# Walking an Antibody Fv Across the Face of a Ribosomal Protein, One Mutant at a Time

Target, large ribosomal subunit protein uL24 from an unclassified Candidatus Dependentiae: MKMKKNDLVVVVSGDDKGKTGPIIDVSSKKGKVKVQNVGVAVRHARARRQGETSGIRKQERWIDASNVKKIEQ

Starting binder, an antibody Fv with heavy chain variable domain (HC) and light chain variable domain (LC): VH: EVKLVESGGGLVQPGGSRKLSCAASGFTFSKYSMAWVRQAPGKGPEWVAFINVDGDITYYADTVTGRFTISRENAKNTLYLEMSSLRSEDTAMYYCARPGRERNPVDELAYWGQGTSVTVSS VL: DVVMTQTPLSLPVSLGDQASISCRSSQSVLYNKNTNFLHWYLQKPGQSPKLLIYKASNRASGVPDRFSGSGSGTDFTLKISRVEAEDLGVYFCSQSLFSPQTFGGGTKLEIK

This is the structural model for those sequences.
Amino acid sequence: MKMKKNDLVVVVSGDDKGKTGPIIDVSSKKGKVKVQNVGVAVRHARARRQGETSGIRKQERWIDASNVKKIEQ
Amino acid sequence: EVKLVESGGGLVQPGGSRKLSCAASGFTFSKYSMAWVRQAPGKGPEWVAFINVDGDITYYADTVTGRFTISRENAKNTLYLEMSSLRSEDTAMYYCARPGRERNPVDELAYWGQGTSVTVSS
Amino acid sequence: DVVMTQTPLSLPVSLGDQASISCRSSQSVLYNKNTNFLHWYLQKPGQSPKLLIYKASNRASGVPDRFSGSGSGTDFTLKISRVEAEDLGVYFCSQSLFSPQTFGGGTKLEIK
């Protein structure tokens, strides 16, 4: 897999087709990447310690590396 | 000289349909991604739809998804926007725009047409 | 979507004054620590927007050197060193790093 963290990409397939952003994480073993602001899901962050409050978090989902293409700069 | 000339606007009833065209000249149209940008009176521009060079990658603003379709005919140097289920909120000047560089979806919109007006009123 | 906030909304000036317009993005538009995907446009009355400054500080072709852009990350400024009558209109900033490209609400430069 030729994708690296911080590569600027466009999504070429799937639900987020056409979206752009830098790669923020790579899983070479699974052949997946995360792209900033792409595939963002809203999650409730559960309190993990007594006294913490639950919150809302936004997280990019993993997408197949084959679904992105580098934008050359 | 790069030229982009929009046409097809006008007055339309709510729920109606329109197809806009943009005639391109002065550059190799097939090498550039294209966008439609609209601007409601007194507001900032809104990037509405994007299409890559081959037409196989498109992207739409949430405000128009499912109602608008961007397409292109590279052999005719023409970009299109099909609009359906039109609402009063779609009233705007519609611009065809070209990025600064070939095949680049993150470039600034360096060239804009003069626009075609769409008015949706009952 | 990345929200672009411009201040002021209206900027009255006298001809020959210096003018300064601010743009703030809701998240950083700086790529690879060296390229800001932030752009400025001028829309003169009755006209379409015209690109002035791209990638924060580069003047587009034919733009006079009295226009300059600066800033990085989330905070950007457009300066006009000596306002001329042809500079009047509405200025927009935009970002293009993230889809959709987004624009500010505009700053109207007008005569006092």
């Amino acid at each position: 897999m030729k994708m690296k963290k911080n590569d600027l990409v466009v999504v070429v397939s799937g639900d987020d087709k056409g979206k752009t952003g830098p790669i923020i994480d790579v899983s070479s073993k699974k052949g997946k990447v995360k792209v900033q602001n792409v595939g963002v899901a809203v999650r409730h962050a559960r309190a993990r310690r007594q006294g913490e409050t639950s919150g809302i978090r936004k997280q990019e989902r993993w997408i197949d590396a084959s679904n992105v293409k580098k934008i050359e700069q | 000289e790069v030229k982009l000339v929009e046409s097809g606007g006008g007055l339309v009833q709510p729920g109606g349909s329109r197809k806009l065209s943009c005639a391109a000249s002065g550059f190799t149209f097939s090498k550039y991604s294209m966008a439609w940008v609209r601007q409601a009176p007194g507001k900032g521009p809104e990037w509405v739809a994007f299409i890559n060079v081959d037409g196989d990658i498109t992207y739409y603003a949430d405000t128009v998804t499912g109602r608008f379709t961007i397409s292109r005919e590279n052999a005719k140097n023409t970009l299109y926007l099909e609009m359906s289920s039109l609402r009063s909120e779609d009233t705007a000047m519609y611009y065809c725009a070209r990025p600064g560089r070939e095949r680049n979806p993150v470039d600034e919109l360096a060239y804009w047409g003069q626009g075609t007006s769409v008015t949706v009123s009952s | 979507d990345v929200v672009m906030t411009q201040t002021p909304l209206s900027l009255p000036v006298s001809l020959g004054d210096q003018a300064s317009i601010s743009c703030r993005s809701s998240q950083s538009v700086l790529y690879n620590k060296n390229t800001n995907f932030l752009h400025w446009y001028l829309q003169k009355p009755g006209q379409s927007p015209k690109l002035l400054i791209y990638k924060a500080s580069n003047r587009a072709s034919g733009v006079p050197d009295r226009f300059s852009g600066s800033g990085s990350g989330t905070d950007f400024t457009l300066k006009i060193s000596r306002v001329e009558a042809e500079d009047l209109g509405v200025y927009f900033c935009s970002q293009s790093l993230f889809s959709p490209q987004t624009f500010g609400g505009g700053t109207k430069l007008e005569i006092k």

The target is a protein of the large ribosomal subunit, and the sequence shown may be one domain of it. Every structure and every effect described here is computed; nothing has been measured, so whether any of these designs binds is unknown. Binder residues carry the prefix HC or LC, and residues without a prefix belong to the target. Antibody numbering simply counts along each chain.

The site is built mainly from strands, with Asn6, Asp7 and Leu8, then Val10 and Val11, then Gly18 to Pro22. Loop residues Val12, Lys17, Gln36, Asn37, Ile71, Glu72 and Gln73 surround them. It offers greasy patches, exposed backbone and two lysines.

In the starting model, HC CDR2 lies over the Lys17 to Lys19 stretch: HC Asp56 makes a backbone hydrogen bond to Lys17, HC Ile57 packs against Val12 and Lys17, and HC Tyr59 covers Gly18 and Lys19. In HC CDR3, HC Pro105 and HC Val106 sit on Thr20 and Ile71. LC CDR1 reaches Asn6, Leu8, Pro22, Gln36 and Asn37 through LC Gln27, LC Tyr31 and LC Asn32. LC CDR3 lies along Leu8 and Gly18 to Pro22, and touches the Gln36 loop, through LC Leu97, LC Phe98 and LC Ser99.

## HC Tyr59Asp/HC Asn104Arg

The first mutant changes one residue in HC CDR2 and one in HC CDR3. The modelled interaction gets much weaker, and the starting design remains the current lead. HC Tyr59 had packed on Gly18 and Lys19, while HC Asn104 had only light contact with Ile71, Glu72 and Gln73. In the mutant, the model no longer places either residue reliably against the target. A likely contributor is the loss of the tyrosine ring, since aspartate has no comparable surface to lay over Gly18 and Lys19. The pairing leaves the share of each substitution open.

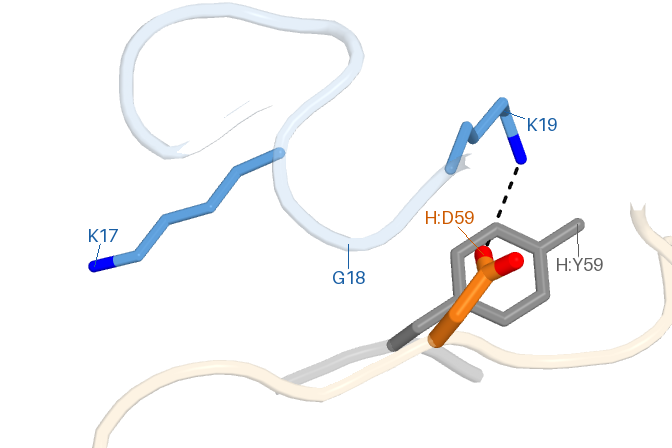
HC Tyr59Asp near target residues Lys17, Gly18 and Lys19, with the old side chain in gray, the new one in orange and the target in blue. Each close-up shows one of several predicted models, with close polar atoms joined by dashes; the discussion ignores those that don't recur across predictions.

## LC Tyr31Asn/LC Ser99Ala

This mutant alters LC CDR1 and LC CDR3 together. Again the modelled interaction gets much weaker, so the lead is unchanged. LC Tyr31 had packed on Asn6, Leu8 and Pro22 and used its side chain to hydrogen bond to the backbone of Asn6 and Leu8. LC Ser99 had bonded through its side chain to Gly18 and Thr20 while resting on Lys19. Neither replacement has a dependable placement. Alanine has no hydroxyl, so it cannot repeat the serine's side-chain hydrogen bonds, which may explain part of the drop; the smaller, non-aromatic asparagine may matter as well.

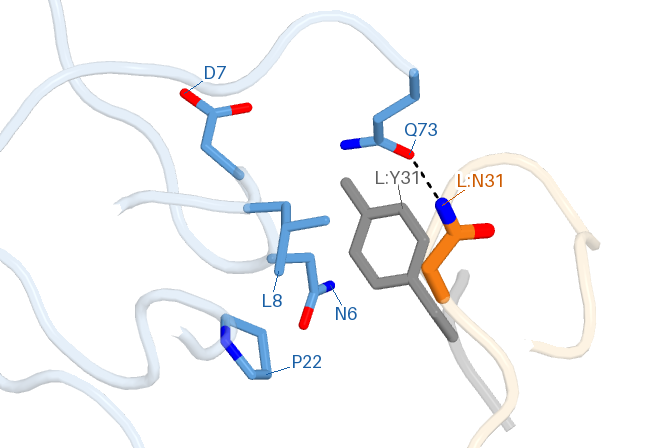
LC Tyr31Asn near target residues Asn6, Asp7, Leu8, Pro22 and Gln73.

## LC Leu97Thr/LC Ser99Gly

Both substitutions fall in LC CDR3, two positions apart. The modelled interaction gets much weaker, and the current lead stays. LC Leu97 had packed on Leu8, with its own backbone hydrogen bonded to Thr20; LC Ser99 had its side-chain bonds to Gly18 and Thr20. The model offers no trustworthy position for the new pair. Glycine has no side chain at all, so the serine's side-chain bonds cannot form, a plausible reason for the loss. Threonine is also less greasy than leucine, and the two effects cannot be separated here.

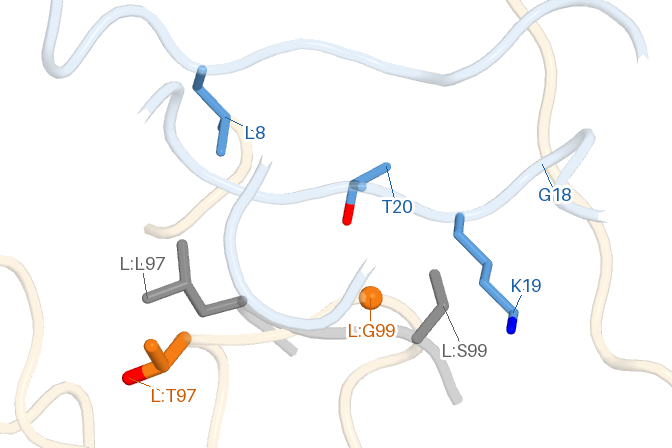
LC Leu97Thr and LC Ser99Gly near target residues Leu8, Gly18, Lys19 and Thr20.

## HC Asn52Asp/LC Ser99Thr

Here one substitution is in HC CDR2 and the other returns to LC CDR3. The modelled interaction gets stronger, and both substitutions are carried forward in a new current lead. HC residue 52 has no steady target contact before or after. LC Thr99 keeps the serine's side-chain bonds to Gly18 and Thr20 and its packing on Lys19, and adds a hydrogen bond from its own backbone to Thr20. Threonine retains the hydroxyl, which probably helps preserve this network. HC Tyr59 loses its packing on Gly18, and the gain cannot be assigned to either substitution alone.

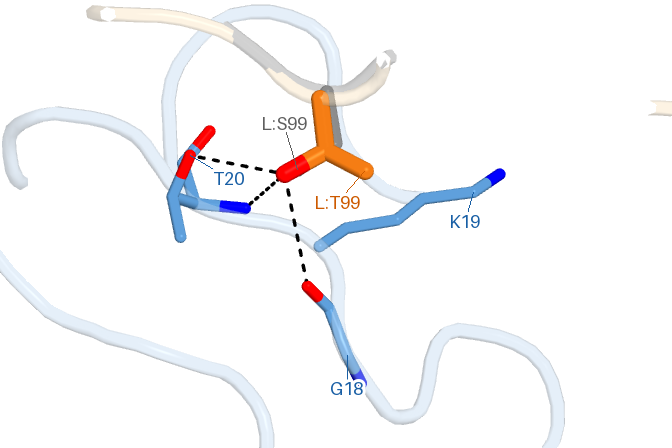
LC Ser99Thr near target residues Gly18, Lys19 and Thr20.

## HC Asn104Val/HC Pro105Met

Neighbouring residues in HC CDR3 change together. The modelled interaction gets weaker, and the lead holds. HC Val104 makes only slight contact with Glu72 and Gln73, much as the asparagine did. HC Met105 still packs on Ile71 but trades Thr20 for Val10. Elsewhere, HC Ile57 loses Lys17, HC Val106 loses Ile71 and LC Leu97 loses Leu8, while LC Phe37 gains packing on Gln73. Methionine is longer and more flexible than proline, so it may disturb the surrounding packing, though HC Asn104Val could contribute too.

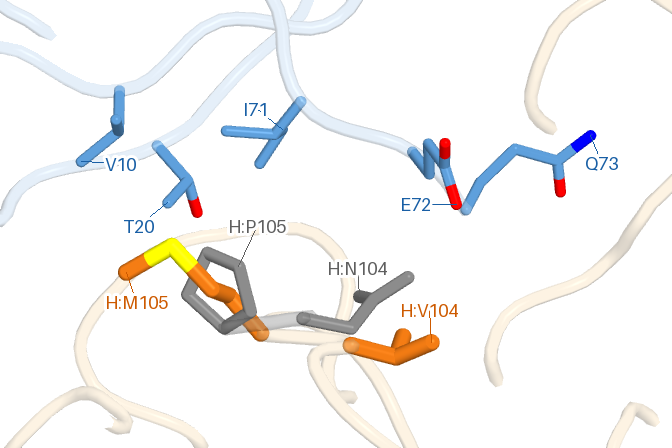
HC Asn104Val and HC Pro105Met near target residues Val10, Thr20, Ile71, Glu72 and Gln73.

## HC Asn104Ser/LC Phe98Gly

This mutant pairs a change in HC CDR3 with one in LC CDR3. The modelled interaction gets much weaker, and the lead is retained. LC Phe98 had packed across Gly21, Pro22, Gln36 and Asn37; LC Gly98 keeps only a faint contact with Thr20. HC Ser104 loses the light contacts of the asparagine. LC Leu97 also comes off Leu8, and LC Thr99 loses its side-chain bond to the Gly18 backbone. Removing a large aromatic side chain probably costs much of the packing, but HC Asn104Ser is present too.

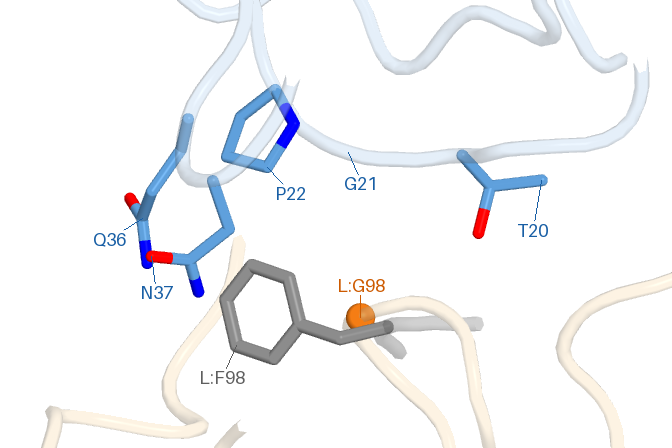
LC Phe98Gly near target residues Thr20, Gly21, Pro22, Gln36 and Asn37.

## HC Ile57Leu/HC Val106Tyr

One substitution sits in HC CDR2, the other in HC CDR3. The modelled interaction gets weaker, and the lead does not change, even though the new side chains touch more of the target. HC Tyr106 packs on Leu8, Val9, Thr20, Gly21 and Ile71 and hydrogen bonds to the backbone of Val9 and Gly21. HC Leu57 moves from Val12 to Val10 and Gly18 while keeping Lys17, and HC Tyr59 regains Gly18. Across the interface, however, LC Tyr31 loses its bond to Leu8, LC Leu97 its packing on Leu8, and LC Thr99 its side-chain bond to Gly18. Tyrosine is much bulkier than valine and may crowd the light chain's contacts.

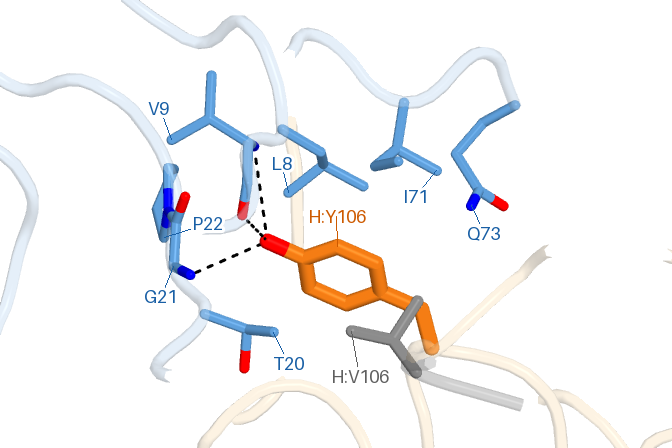
HC Val106Tyr near target residues Leu8, Val9, Thr20, Gly21, Pro22, Ile71 and Gln73.

## HC Val53Ala/HC Pro99Ser

These substitutions lie in HC CDR2 and HC CDR3, respectively. The modelled interaction gets stronger, and both join HC Asn52Asp and LC Ser99Thr in the new current lead. Neither position has a steady target contact before or after, so the contacts do not explain the improvement, nor do they show which substitution matters.

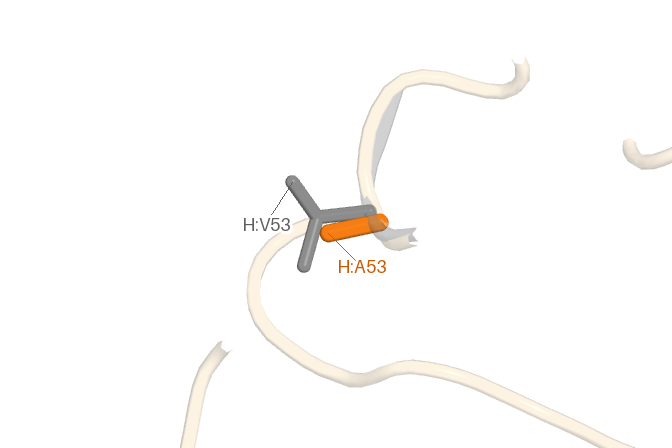
HC Val53Ala, with no target residue close enough to be drawn.

## HC Asp107Ser/LC Tyr31His

This mutant combines HC CDR3 with a second look at LC position 31. The modelled interaction stays about the same, so the lead is kept. HC residue 107 has no steady target contact in either form. LC His31 keeps the side-chain bond to the Asn6 backbone and the packing on Pro22, but gives up the bond to Leu8 and the packing on Asn6 and Leu8. Histidine is aromatic and polar like tyrosine, though smaller, which may be why part of the old role survives.

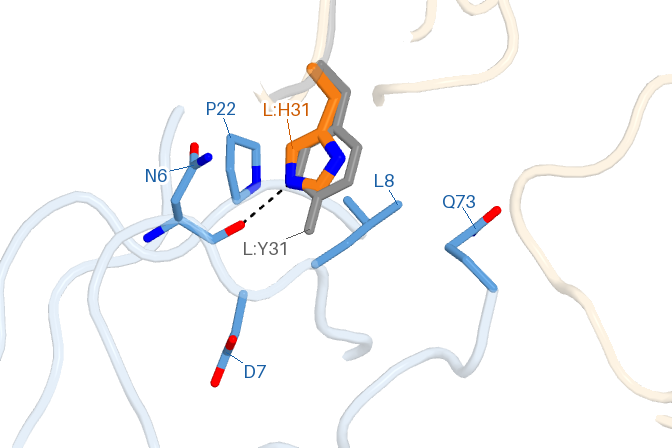
LC Tyr31His near target residues Asn6, Asp7, Leu8, Pro22 and Gln73.

## HC Ser33Asp/HC Asp107Ser

HC Asp107Ser appears again, now beside a substitution in HC CDR1. The modelled interaction gets stronger, and both substitutions are carried into the new current lead. Neither residue has a steady target contact. The listed losses, HC Ile57 from Lys17 and HC Pro105 from Thr20, would not by themselves suggest a gain. The contacts therefore leave the result unexplained, and the credit stays shared.

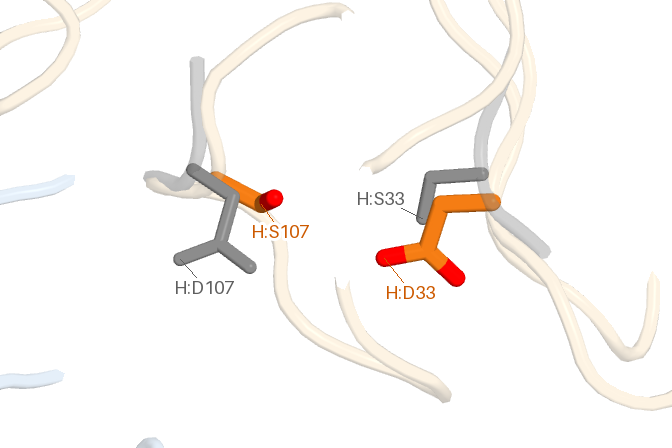
HC Ser33Asp and HC Asp107Ser, with no target residue close enough to be drawn.

## LC Leu97Glu/LC Thr99Gln

Two LC CDR3 positions change at once. The modelled interaction gets much weaker, and the current lead stands. LC Leu97 had packed on Leu8 and bonded through its backbone to Thr20. LC Thr99 had packed on Gly18 and Lys19 and bonded to Gly18 and Thr20. Both new residues lack a reliable placement. A charged glutamate is poorly suited to replace leucine against greasy Leu8, a likely part of the problem, while the longer glutamine may add to it.

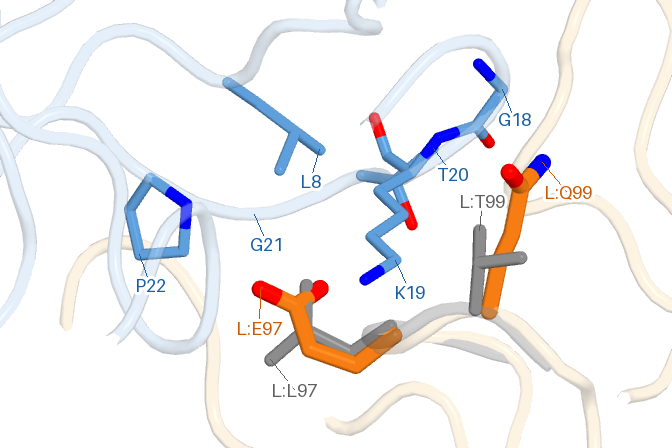
LC Leu97Glu and LC Thr99Gln, laid onto the earlier design's pose, near target residues Leu8, Gly18, Lys19, Thr20, Gly21 and Pro22.

## HC Asn104Ser/LC Thr99Ser

This mutant brings serine back at LC position 99 and also places it at HC position 104. The modelled interaction is essentially unchanged, and the lead remains. In the lead, HC Asn104 hydrogen bonds to the Glu72 backbone; HC Ser104 only grazes Ile71 and Gln73. LC Ser99 keeps side-chain bonds to Gly18 and Thr20, its backbone bond to Thr20 and its packing on Lys19, but loses the packing on Gly18. Serine still has the hydroxyl, which probably explains why most of the local network persists.

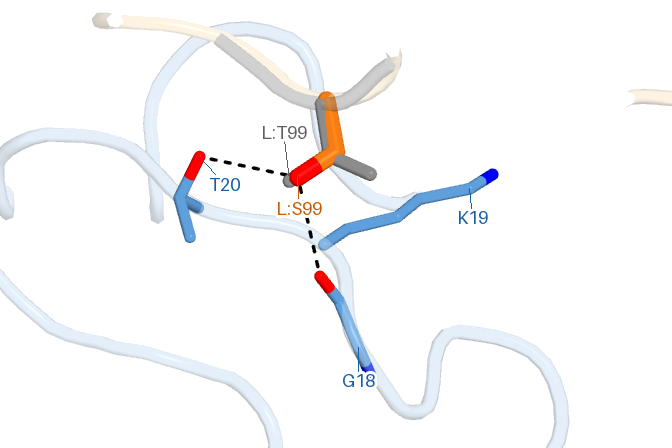
LC Thr99Ser near target residues Gly18, Lys19 and Thr20.

## LC Tyr31Trp/LC Phe98His

Two light chain aromatics are replaced by other ring-bearing residues. The modelled interaction gets weaker, and the lead is unaffected. LC Trp31 still bonds to the Asn6 backbone and packs on Leu8, but it loses Pro22 and the bond to Leu8 while picking up Gln73. LC His98 has only light contact with Thr20, Gln36 and Asn37. LC Thr99 loses some of its contacts with Gly18 and Thr20, though HC Ile57 regains Lys17. Histidine is smaller and more polar than phenylalanine, so it may fill the greasy part of this patch less well; the tryptophan's share is unresolved.

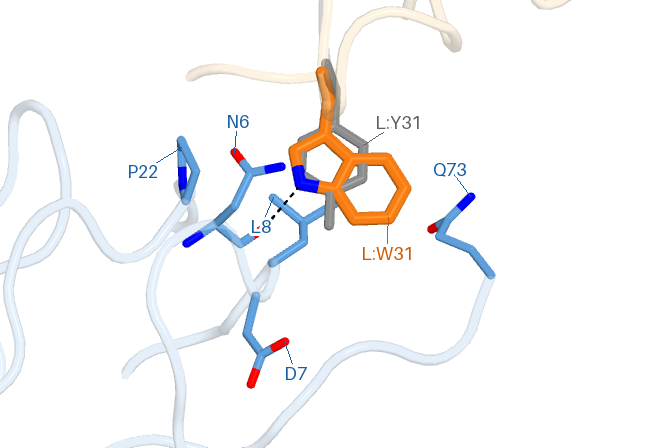
LC Tyr31Trp near target residues Asn6, Asp7, Leu8, Pro22 and Gln73.

## HC Arg101Tyr/LC Phe98Tyr

An HC CDR3 arginine and the LC CDR3 phenylalanine both become tyrosine. The modelled interaction holds steady, and the lead stays in place. HC Arg101 had hydrogen bonded to the Gln73 backbone, but HC Tyr101 has no steady contact, and HC Asn104 loses its bond to Glu72. LC Tyr98 preserves all of the phenylalanine's packing on Gly21, Pro22, Gln36 and Asn37 and adds a hydrogen bond to Gln36. Tyrosine is close to phenylalanine in size and aromaticity, which probably lets it take over the same patch.

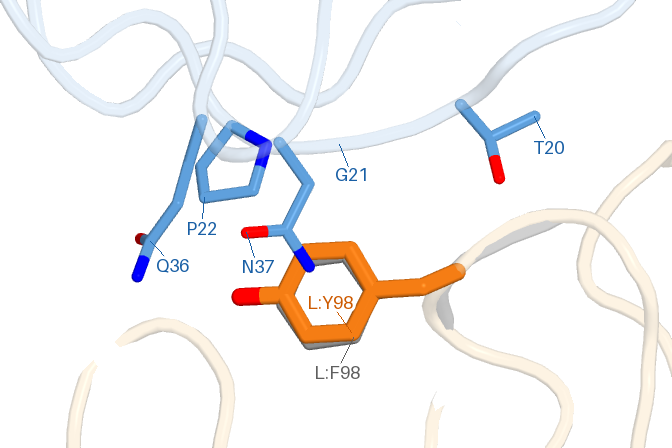
LC Phe98Tyr near target residues Thr20, Gly21, Pro22, Gln36 and Asn37.

## LC Tyr31Gly/LC Thr99Ile

Both light chain loops change again. The modelled interaction gets much weaker, and the current lead survives. LC Tyr31 had joined packing on Asn6, Leu8 and Pro22 to backbone-directed bonds, and LC Thr99 had held Gly18 and Thr20. Neither new residue is placed with confidence. Isoleucine is greasy and has no hydroxyl, so it cannot make threonine's side-chain hydrogen bonds, a likely factor alongside the complete loss of the tyrosine side chain.

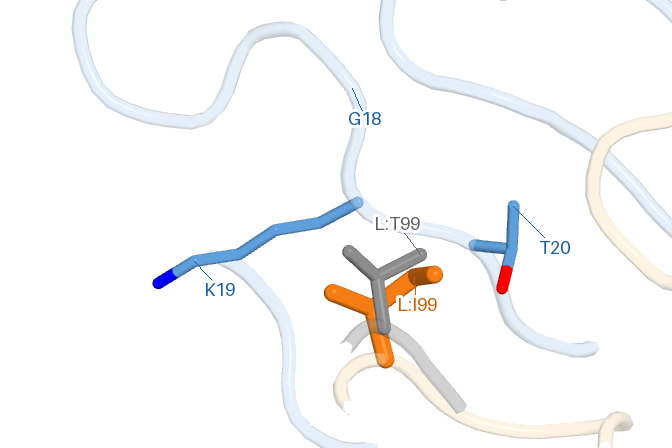
LC Thr99Ile near target residues Gly18, Lys19 and Thr20.

## HC Pro105Ala/HC Val106Leu

Two adjacent HC CDR3 residues change. The modelled interaction gets much weaker, leaving the lead as it was. HC Pro105 had packed on Val10 and Ile71, whereas HC Ala105 merely skims Thr20 and Ile71. HC Leu106 keeps the valine's packing on Leu8, Thr20 and Ile71. HC Asn104 loses its bond to Glu72, and LC Thr99 its packing on Gly18. Alanine's smaller side chain may leave the greasy patch less well covered, but the contacts alone do not account for so large a drop.

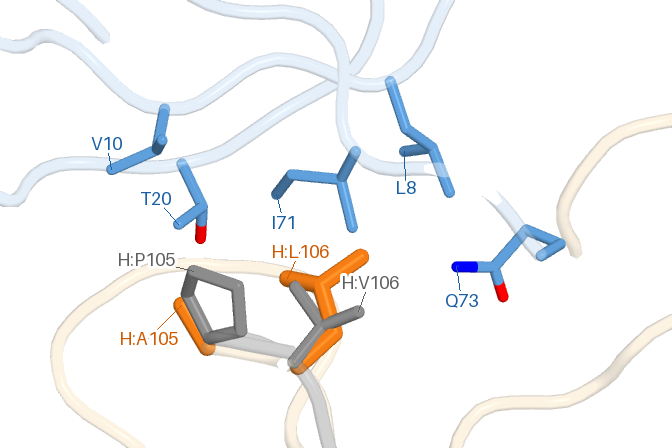
HC Pro105Ala and HC Val106Leu near target residues Leu8, Val10, Thr20, Ile71 and Gln73.

## HC Ile57Leu/HC Thr58Val

The last mutant changes two neighbours in HC CDR2. The modelled interaction is about as strong as before, and the lead is not replaced. HC Ile57 had packed on Val10 and Val12; HC Leu57 shifts to Lys17 and Gly18. HC Val58 retains a slight contact with Lys17 but not Gly18, and HC Val106 loses Leu8. Leucine is similar to isoleucine in size and greasiness, which may be why the exchange is tolerated.

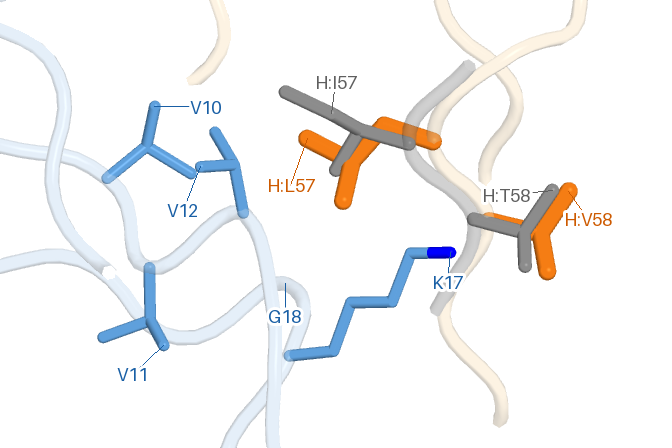
HC Ile57Leu and HC Thr58Val near target residues Val10, Val11, Val12, Lys17 and Gly18.

## The final design

The overall best is the lead established by HC Ser33Asp/HC Asp107Ser. It also carries HC Asn52Asp, HC Val53Ala, HC Pro99Ser and LC Ser99Thr, and its modelled interaction is much stronger than that of the starting design.

Final binder, HC and LC: VH: EVKLVESGGGLVQPGGSRKLSCAASGFTFSKYDMAWVRQAPGKGPEWVAFIDADGDITYYADTVTGRFTISRENAKNTLYLEMSSLRSEDTAMYYCARSGRERNPVSELAYWGQGTSVTVSS VL: DVVMTQTPLSLPVSLGDQASISCRSSQSVLYNKNTNFLHWYLQKPGQSPKLLIYKASNRASGVPDRFSGSGSGTDFTLKISRVEAEDLGVYFCSQSLFTPQTFGGGTKLEIK

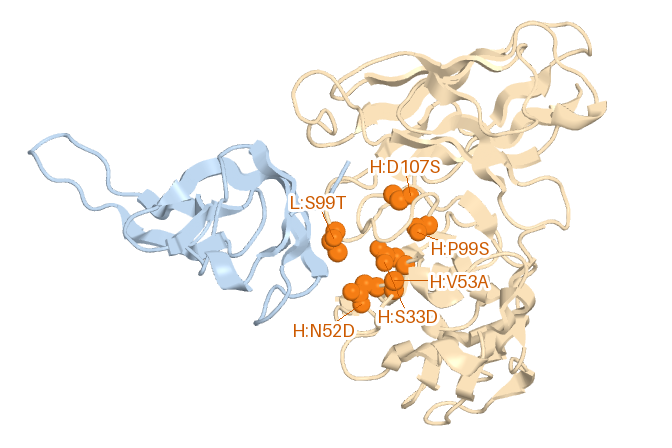
The whole final complex, with the target in pale blue, the binder in pale orange and the side chains that differ from the start as orange spheres.

## What this target wants from a binder

The predictions favor a light chain that follows the Gly18 to Pro22 strand closely. At LC position 99, a small side chain with a hydroxyl looks best suited: threonine and serine both keep bonds to Gly18 and Thr20, while mutants with alanine, glycine, glutamine or isoleucine there all fare much worse. Each of those four has a partner substitution, so the pattern is suggestive rather than isolated.

At LC position 98, the favored side chain is a large aromatic that covers Gly21, Pro22, Gln36 and Asn37. Phenylalanine and tyrosine serve about equally well, while the mutants with glycine or histidine weaken. At LC position 31, tyrosine combines packing with bonds to the backbone of Asn6 and Leu8. Histidine appears tolerable, whereas asparagine, glycine and tryptophan occur only in weaker mutants. LC Leu97 faces Leu8, and a greasy side chain is the sensible choice; threonine and glutamate both appear in much weaker mutants, though always beside a change at LC position 99.

On the heavy chain, HC Pro105 and HC Val106 cover the greasy area around Val10, Thr20 and Ile71, and every substitution tried there accompanies a loss. The HC Val106Tyr mutant also warns that more local contacts need not mean a stronger predicted interaction. HC position 57 seems to accept either isoleucine or leucine, and HC Tyr59 is best kept for its packing on Gly18 and Lys19, although its only test is confounded.

Finally, the retained heavy chain substitutions at positions 33, 52, 53, 99 and 107 make no steady target contact. They arrive in pairs whose benefits the contacts do not explain, so they are reasonable to keep together but offer no firm chemical rule.